# Mutations in a minibinder against a Rhodomicrobium target

The target is the twin-arginine translocation pathway signal protein from Rhodomicrobium, or possibly one domain of it.

Target sequence: MDHVNRRAVLTGLAAAAATVASGAARADDWKAYHNPRFDFSFEYPGWFAAADTSENSDGSRFEAKDGAAILAYGSWNALDENPLTIEQHEAFVRGNDDYSGLTYRFADAKTLVLSGLRGETVYYEKYLLVRDNDLILNLQITYPAQYKPVYDPLIGRMAKSLRYNQ

Starting binder sequence: SYRLQFFYKALLRDLKKVSEKEQKKFSKEFKKIADEFLASDTESKKAEKKFIRKMYKLIEEIKKAAQ

In silico complex, binder last:
């Protein structure tokens, strides 16, 4: 057995071990955010740091050193008698920002997800109607497109963790 | 308030589509609405809903003027 065969075997084992170790370490370092005003929560990777909390406590912003950012906030639905539906909210949101790079959309009666590219920035936006449609939870995640291999696998866990605690 | 920041961003996009005279008018209206909200109890549900309704109306007015 020559050097080429031994090197190929060791390289394959080392790559597999490094991949498993990296995944396990990142999965263990998650944090939770709780908003005391609107009583909602979500979970996020532990390398994000709190960067800002709004004056009226509607939400907080988190930043990572690689340029990724998270914004989470609650907001009352505007119409006392006829709260905005997901369809109406989507029409407003899409009319007031750049969605020409949209690559993913999901909508049902309570949930809107819009994701895509704005230049070299990936965006993932989740809107959740809660409290009998009286409250809108917003989770906005952005990251440099070069870090898609890092963040694309994590988005599902962050998004699924967004919840109203009442 | 991140809701205020959301509306400010939306306003800036639409203001680019109207005349300089209209930009000044609508900017004054935005400032009046924002100042009213910021001077209120910004954790009040009633105050936030009033602010949101006024902002929806303002953005509709700007979009109509841009047509």
């Amino acid at each position: 057995m020559d050097h080429v065969n031994r090197r190929a075997v060791l390289t394959g084992l080392a790559a597999a071990a490094a991949t498993v170790a990296s995944g396990a370490a990142r999965a263990d370092d998650w944090k939770a955010y709780h908003n005391p005003r609107f009583d909602f929560s979500f979970e996020y990777p532990g390398w994000f740091a709190a960067a800002d909390t709004s004056e009226n406590s509607d939400g907080s912003r988190f930043e990572a050193k690689d340029g990724a950012a998270i914004l989470a906030y609650g907001s009352w639905n505007a119409l006392d008698e006829n709260p905005l539906t997901i369809e109406q909210h989507e029409a407003f949101v899409r009319g007031n920002d750049d969605y020409s790079g949209l690559t993913y959309r999901f909508a049902d009666a309570k949930t809107l997800v819009l994701s895509g590219l704005r230049g070299e920035t990936v965006y993932y936006e989740k809107y959740l109607l809660v409290r009998d449609n009286d409250l809108i939870l917003n989770l906005q995640i952005t990251y440099p497109a070069q870090y898609k291999p890092v963040y694309d696998p994590l988005i599902g866990r962050m998004a699924k963790s967004l919840r109203y605690n009442q | 308030s991140y809701r205020l920041q959301f509306f400010y961003k939306a306003l800036l996009r639409d203001l680019k589509k109207v005349s300089e005279k209209e930009q000044k008018k609508f900017s004054k209206e935005f400032k009046k609405i924002a100042d009213e909200f910021l001077a209120s109890d910004t954790e009040s549900k009633k105050a936030e809903k009033k602010f949101i309704r006024k902002m929806y109306k303002l953005i509709e007015e700007i979009k109509k003027a841009a047509q």

All structures here are predicted, and each effect on binding is a computational judgment of the modelled interface rather than a measurement.

## Serine 1 to lysine

The binder's Ser1, just ahead of helix 1, hydrogen bonds to the target's Asp58. Mutating it to lysine gives a large predicted loss of binding, so the starting design remains the parent, the best design so far and the basis for the next mutant. Lys1 forms salt bridges with target Asp52 and Glu55, but binder Arg3 loses its backbone hydrogen bond to target Asp58. Reaching the new partners may pull the binder's N-terminus out of position.

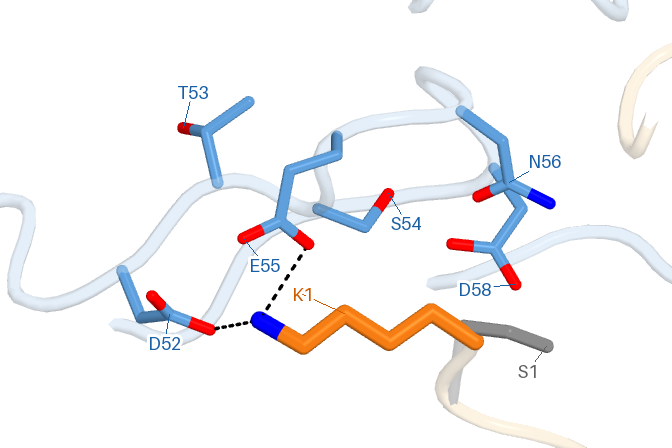
Serine 1 to lysine, with the old side chain in gray, the new one in orange, and target residues including Asp52, Glu55 and Asp58 in blue. These views use one predicted model apiece and draw its polar contacts as dashes; the text follows the consensus of the predictions, so the two can differ.

## Arginine 3 to isoleucine and lysine 49 to isoleucine

Arg3, in binder helix 1, lies against target Tyr73 and hydrogen bonds to Asp58, Ser75 and the Trp76 backbone. Lys49, in binder helix 3, touches target Trp76 and pairs with Asp134. Replacing both with isoleucine is predicted to boost binding, and this mutant becomes the parent.

Ile3 keeps the backbone bond to Asp58 and rests on Ser75, while Ile49 meets target Trp76 and Ala78. Compact hydrophobic side chains may suit this partly nonpolar surface better than long charged ones, though neither mutation can be credited separately.

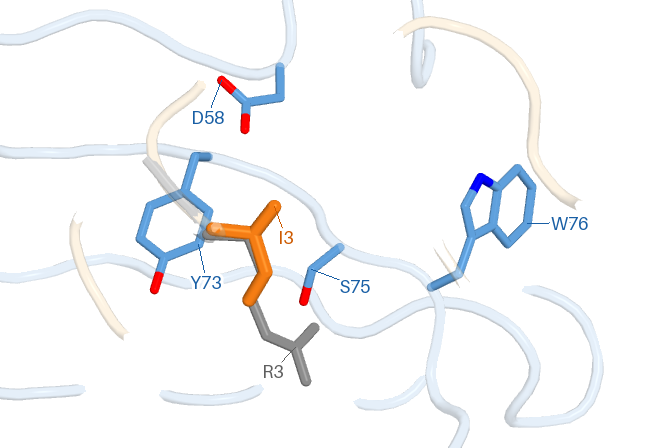
Arginine 3 to isoleucine, beside target Asp58, Tyr73, Ser75 and Trp76.

## Serine 1 to aspartate

In the new parent, Ser1 hydrogen bonds to target Asp58 and the backbone of Glu55. Aspartate here is predicted to diminish binding and is not kept. Asp1 bonds to target Asn56 instead, but places its negative charge near Asp58, and the repulsion probably outweighs the new interaction.

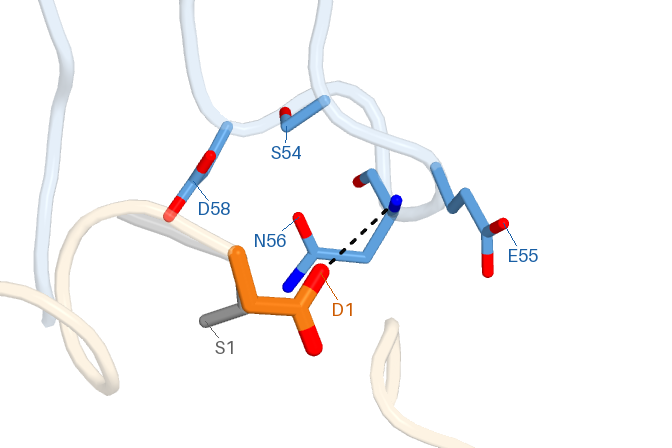
Serine 1 to aspartate, near target Glu55, Asn56 and Asp58.

## Glutamate 48 to arginine and isoleucine 52 to histidine

Both mutations fall in binder helix 3, where Glu48 forms a salt bridge with target Arg37 and bonds to the Trp76 backbone, and Ile52 grazes target Trp76 and Ala78. The result is a large predicted loss, and the parent stands.

Arg48 retains only packing on Trp76, His52 bonds to that residue's backbone, and binder Thr42 and Glu43 lose their backbone bonds to target Asn56 and Arg37. A positive charge near Arg37, a polar ring beside Ala78, or both may unsettle this region.

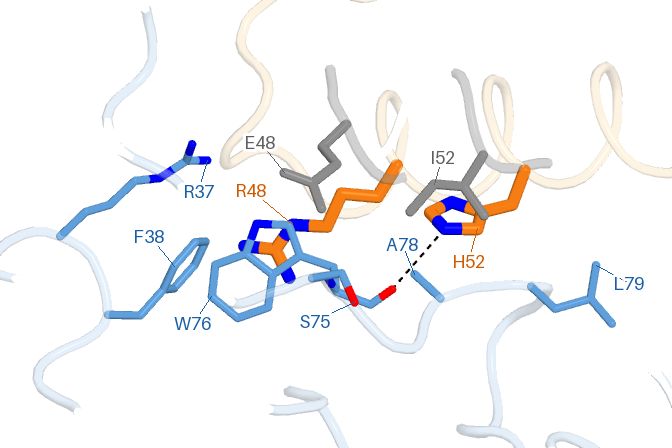
Glutamate 48 to arginine and isoleucine 52 to histidine, with target Arg37, Trp76, Ala78 and Leu79.

## Phenylalanine 7 to serine and isoleucine 59 to valine

Phe7 in binder helix 1 rests against target Phe92, and Ile59 in binder helix 3 lightly contacts target Asn96. Shrinking them to serine and valine is predicted to diminish binding sharply, and both mutations are dropped. The mutant cannot be placed reliably on the target, so its contacts are unknown. Lost aromatic packing against Phe92 is a plausible cause, although the valine may contribute.

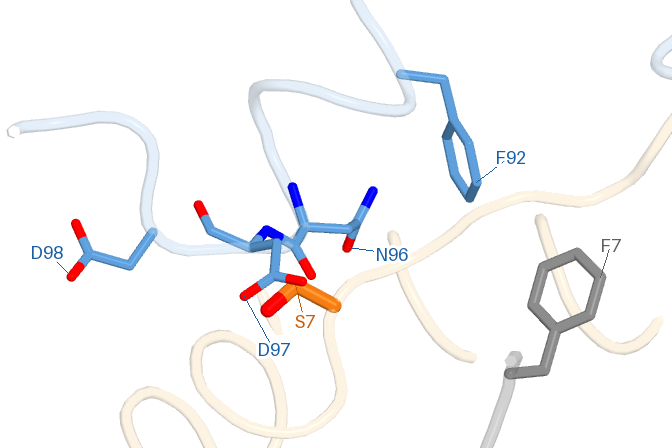
Phenylalanine 7 to serine, superimposed on the parent's pose near target Phe92 and Asn96.

## Arginine 13 to tyrosine

Arg13, in binder helix 1, lies along the target's loop residues Asp97 and Asp98. Tyrosine brings a predicted gain and is carried forward. Tyr13 covers the same aspartates and also target Asn96, while binder Phe6 and Ile59 gain contact with target Val93 and Phe92, respectively. Although the loop is acidic, a broad ring seems to fit it better than a flexible cation, and may help seat the neighboring hydrophobic residues.

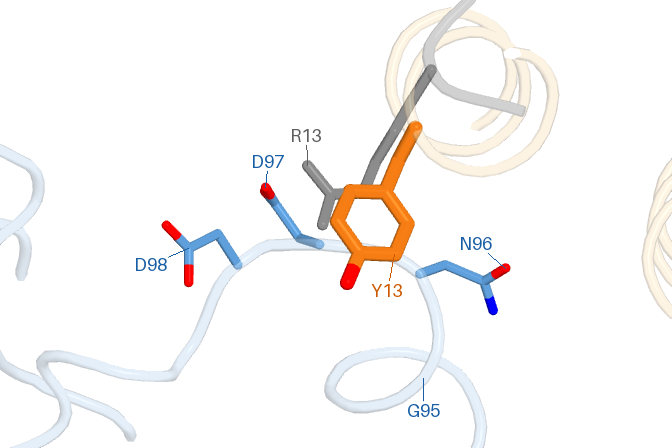
Arginine 13 to tyrosine, beside the target segment from Gly95 to Asp98.

## Tyrosine 13 to lysine

Lysine now replaces the binder ring that spans target Asn96, Asp97 and Asp98. A predicted loss follows, so Tyr13 stays. Lys13 contacts Asn96 and Asp97 but no longer Asp98, and a new salt bridge from binder Lys9 to Asp97 does not compensate. This again suggests that packing surface matters more than positive charge at position 13.

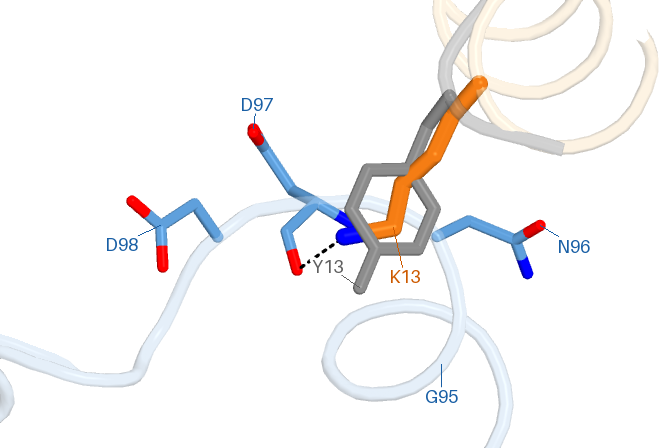
Tyrosine 13 to lysine, with target Asn96, Asp97 and Asp98.

## Aspartate 14 to alanine and arginine 53 to leucine

Asp14 in binder helix 1 skims target Gly95 and Asn96, while Arg53 in binder helix 3 hydrogen bonds to the backbone of target Asp80. With alanine and leucine in their places, predicted binding is about the same, and the parent is retained. Ala14 stays marginal, and Leu53 settles against target Ala78 and Leu79. Either the new packing offsets the lost bond or neither matters much.

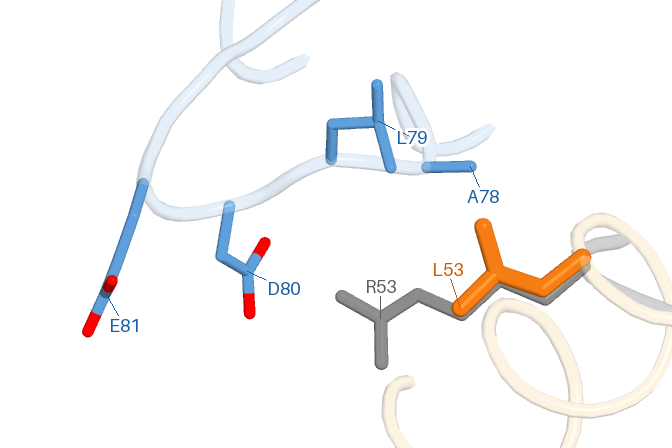
Arginine 53 to leucine, near target Ala78, Leu79 and Asp80.

## Lysine 9 to arginine

Lys9, in binder helix 1, makes only glancing contact with target Asn96. Arginine leaves predicted binding essentially unchanged and is not adopted. Arg9 forms a salt bridge with target Asp97 but also approaches target Arg118, so attraction and repulsion may roughly cancel.

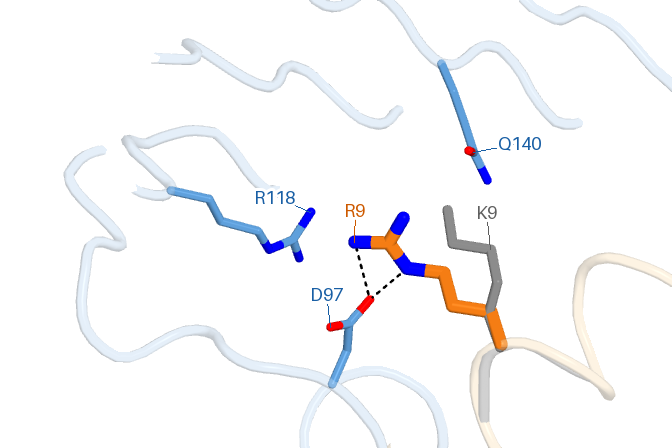
Lysine 9 to arginine, with target Asp97, Arg118 and Gln140.

## Lysine 45 to methionine and glutamate 48 to proline

In binder helix 3, Lys45 and Glu48 both lean on target Trp76 and form salt bridges with target Asp134 and Arg37, respectively. The double mutation produces a large predicted loss and is discarded.

Met45 and Pro48 still touch Trp76, but the salt bridges and the bond to its backbone vanish, and the contacts of the preceding binder loop rearrange. Proline lacks the amide hydrogen that helical bonding uses and may distort helix 3, though its effect cannot be separated from that of methionine.

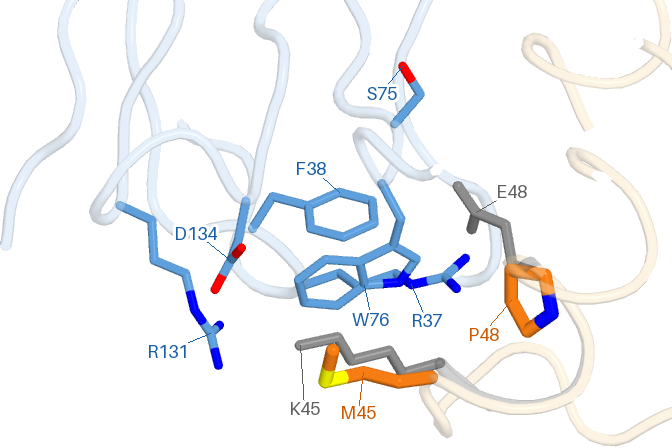
Lysine 45 to methionine and glutamate 48 to proline, with target Arg37, Trp76 and Asp134.

## Lysine 9 to leucine

Leucine removes the charge of binder Lys9, which only brushes target Asn96. No appreciable change in binding is predicted, and the parent keeps its lysine. Leu9 is equally peripheral. Binder Ala10 and Asp14 gain hydrogen bonds to Asn96, and binder Tyr13 shifts from target Asp98 toward Gly95. Position 9 appears to contribute little itself.

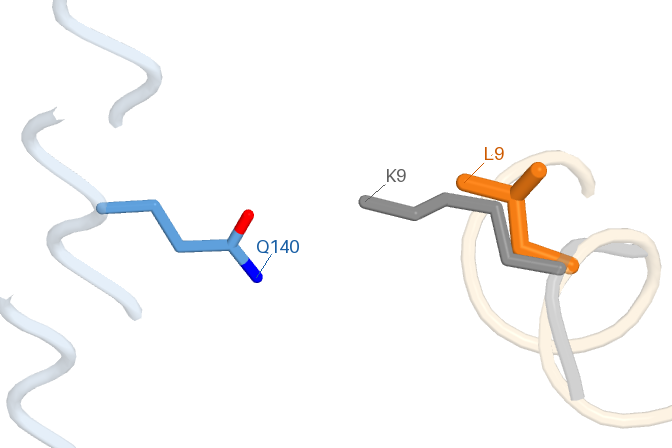
Lysine 9 to leucine, shown with target Gln140.

## Serine 1 to histidine and tyrosine 13 to glycine

In this parent, Ser1 sits loosely by target Ser54, Asn56 and Asp58, while binder Tyr13 covers target Asn96 to Asp98. Together the mutations are predicted to diminish binding greatly, and neither is kept. His1 touches Asn56, Gly13 has no stable contact, and binder Lys63 loses its hydrogen bonds to target Gly95 and Asn96. Exchanging a ring for glycine likely costs both packing and helix stability, but histidine may share responsibility.

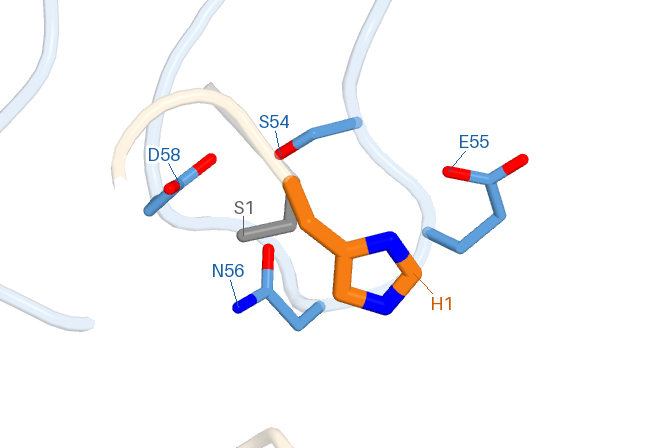
Serine 1 to histidine, near target Ser54, Asn56 and Asp58.

## Tyrosine 13 to phenylalanine and arginine 53 to leucine

This mutant removes the hydroxyl from binder Tyr13, which lies over target Asn96 to Asp98, and replaces binder Arg53, which bonds to the backbone of target Asp80. Predicted binding holds level, leaving the parent in place. Phe13 covers the same loop residues, and Leu53 touches target Leu79. The ring, more than its hydroxyl, therefore seems to be the useful part of tyrosine.

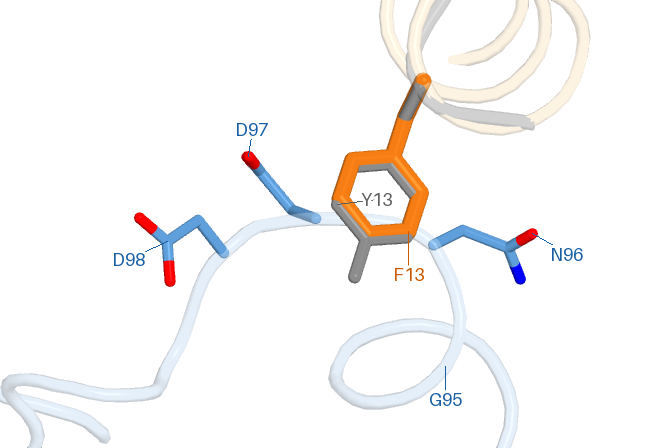
Tyrosine 13 to phenylalanine, beside target Asn96, Asp97 and Asp98.

## Threonine 42 to lysine

Thr42, in the binder loop before helix 3, contacts target Asn56 and bonds to it through its own backbone. Lysine is predicted to be about neutral and is not carried forward. Lys42 still touches Asn56 without the bond, and binder Glu43 loses its backbone bond to target Arg37. These loop bonds appear dispensable, or are offset by a new one from binder Ser1 to Asn56.

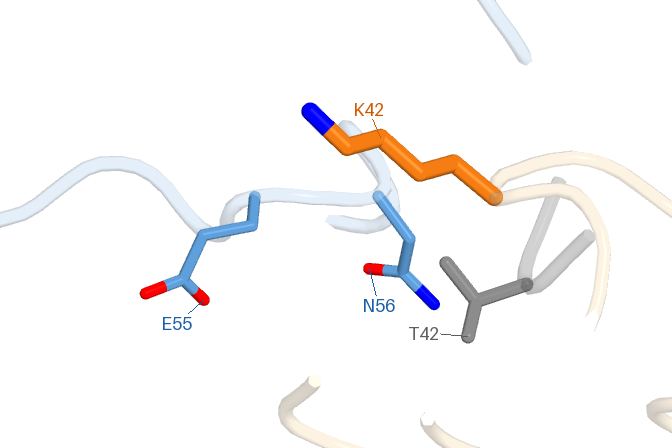
Threonine 42 to lysine, with target Glu55 and Asn56.

## Serine 1 to methionine and glutamate 43 to lysine

Binder Ser1 lies at the fringe of the target loop around Asn56. Glu43, in the binder loop before helix 3, touches Asn56 and makes a backbone bond to target Arg37. Mutating both yields neither a predicted gain nor a loss, so the parent continues. Met1 rests on Asn56, and Lys43 reproduces the glutamate's contacts. The charge reversal is probably tolerated because the bond comes from the main chain.

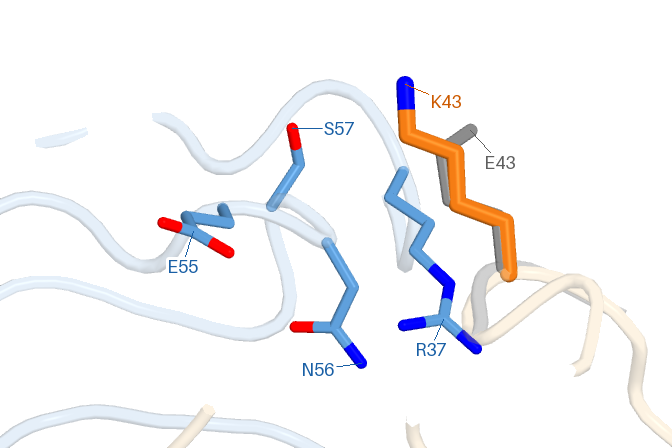
Glutamate 43 to lysine, near target Arg37, Glu55 and Asn56.

## Tyrosine 13 to isoleucine and lysine 63 to leucine

Binder Tyr13 spans target Asn96 to Asp98, and Lys63, late in binder helix 3, hydrogen bonds to target Asn96 and the Gly95 backbone. This pair of mutations is predicted to diminish binding and is set aside. Ile13 misses Asp98, while Leu63, whose side chain cannot hydrogen bond, makes no lasting contact. Either change could account for the result.

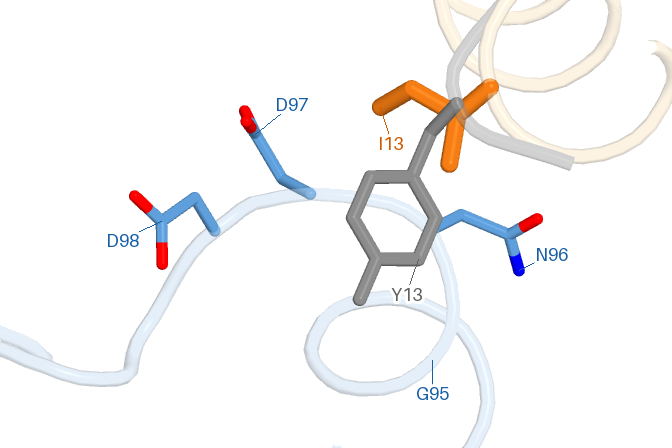
Tyrosine 13 to isoleucine, beside target Gly95 to Asp98.

## Serine 1 to leucine and glutamate 48 to glycine

Binder Ser1 has only faint contacts around target Asn56, whereas binder Glu48 pairs with target Arg37 and both touches and bonds to Trp76. The mutant roughly matches the parent in predicted binding and does not replace it.

Leu1 meets Asn56, Gly48 scarcely reaches Trp76, and binder Ile52 gains contact with that tryptophan. Unless leucine compensates, the Glu48 salt bridge is not essential. The earlier predicted losses involving position 48 more likely stem from arginine and proline themselves, or from the accompanying mutations.

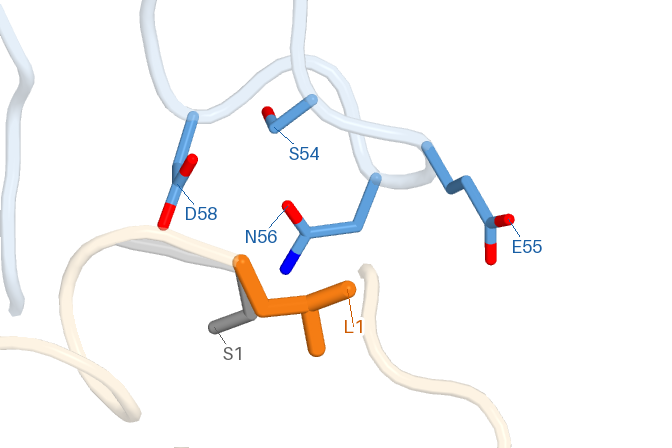
Serine 1 to leucine, near target Ser54, Asn56 and Asp58.

## Arginine 53 to glycine

Glycine removes the side chain of binder Arg53, which bonds to the backbone of target Asp80. The prediction shows little difference, and the parent is unchanged. Gly53 has no persistent target contact, and binder Ile49 slips off target Trp76. Like the leucine mutants, this suggests that position 53 adds little.

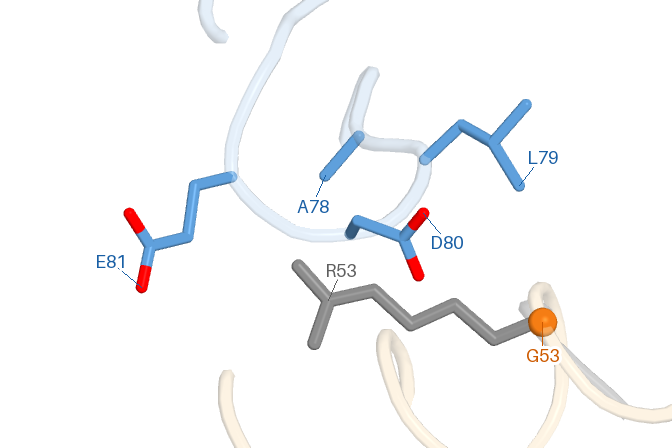
Arginine 53 to glycine, with target Ala78, Leu79 and Asp80.

## The resulting design and the target's preferences

The best design carries arginine 3 to isoleucine, arginine 13 to tyrosine and lysine 49 to isoleucine. It shows a large predicted gain over the start, and its interface is modelled with confidence.

Final binder sequence: SYILQFFYKALLYDLKKVSEKEQKKFSKEFKKIADEFLASDTESKKAEIKFIRKMYKLIEEIKKAAQ

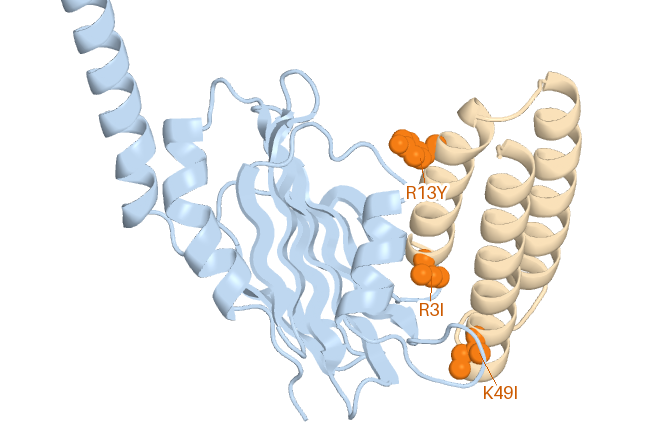
The final complex, with the target in pale blue, the binder in pale orange, and side chains that differ from the start as orange spheres.

The predictions favor a binder that surrounds target Phe92 with aromatic and aliphatic side chains, here Phe6, Phe7, Tyr56 and Ile59. They also favor an aromatic ring at binder position 13, tyrosine or phenylalanine, over target Asn96 to Asp98. Isoleucines at binder positions 3 and 49, tested only together, are preferred to long cations near target Ser75, Trp76 and Ala78. Binder Tyr2 fits among target Asp52, Leu71 and Tyr73, although its importance, like that of Phe6 and Tyr56, is inferred from contacts alone. Binder Lys45 and Lys63 supply polar contacts that may be worth preserving.

Binder positions 9, 14, 42, 43 and 53 tolerate the substitutions tried, and a new salt bridge does not by itself ensure a predicted gain. The predictions disfavor lysine or aspartate at position 1 and a nonaromatic residue at 13. On the less certain evidence of double mutants, they also disfavor shrinking positions 7 and 59, combining arginine at 48 with histidine at 52, and combining methionine at 45 with proline at 48.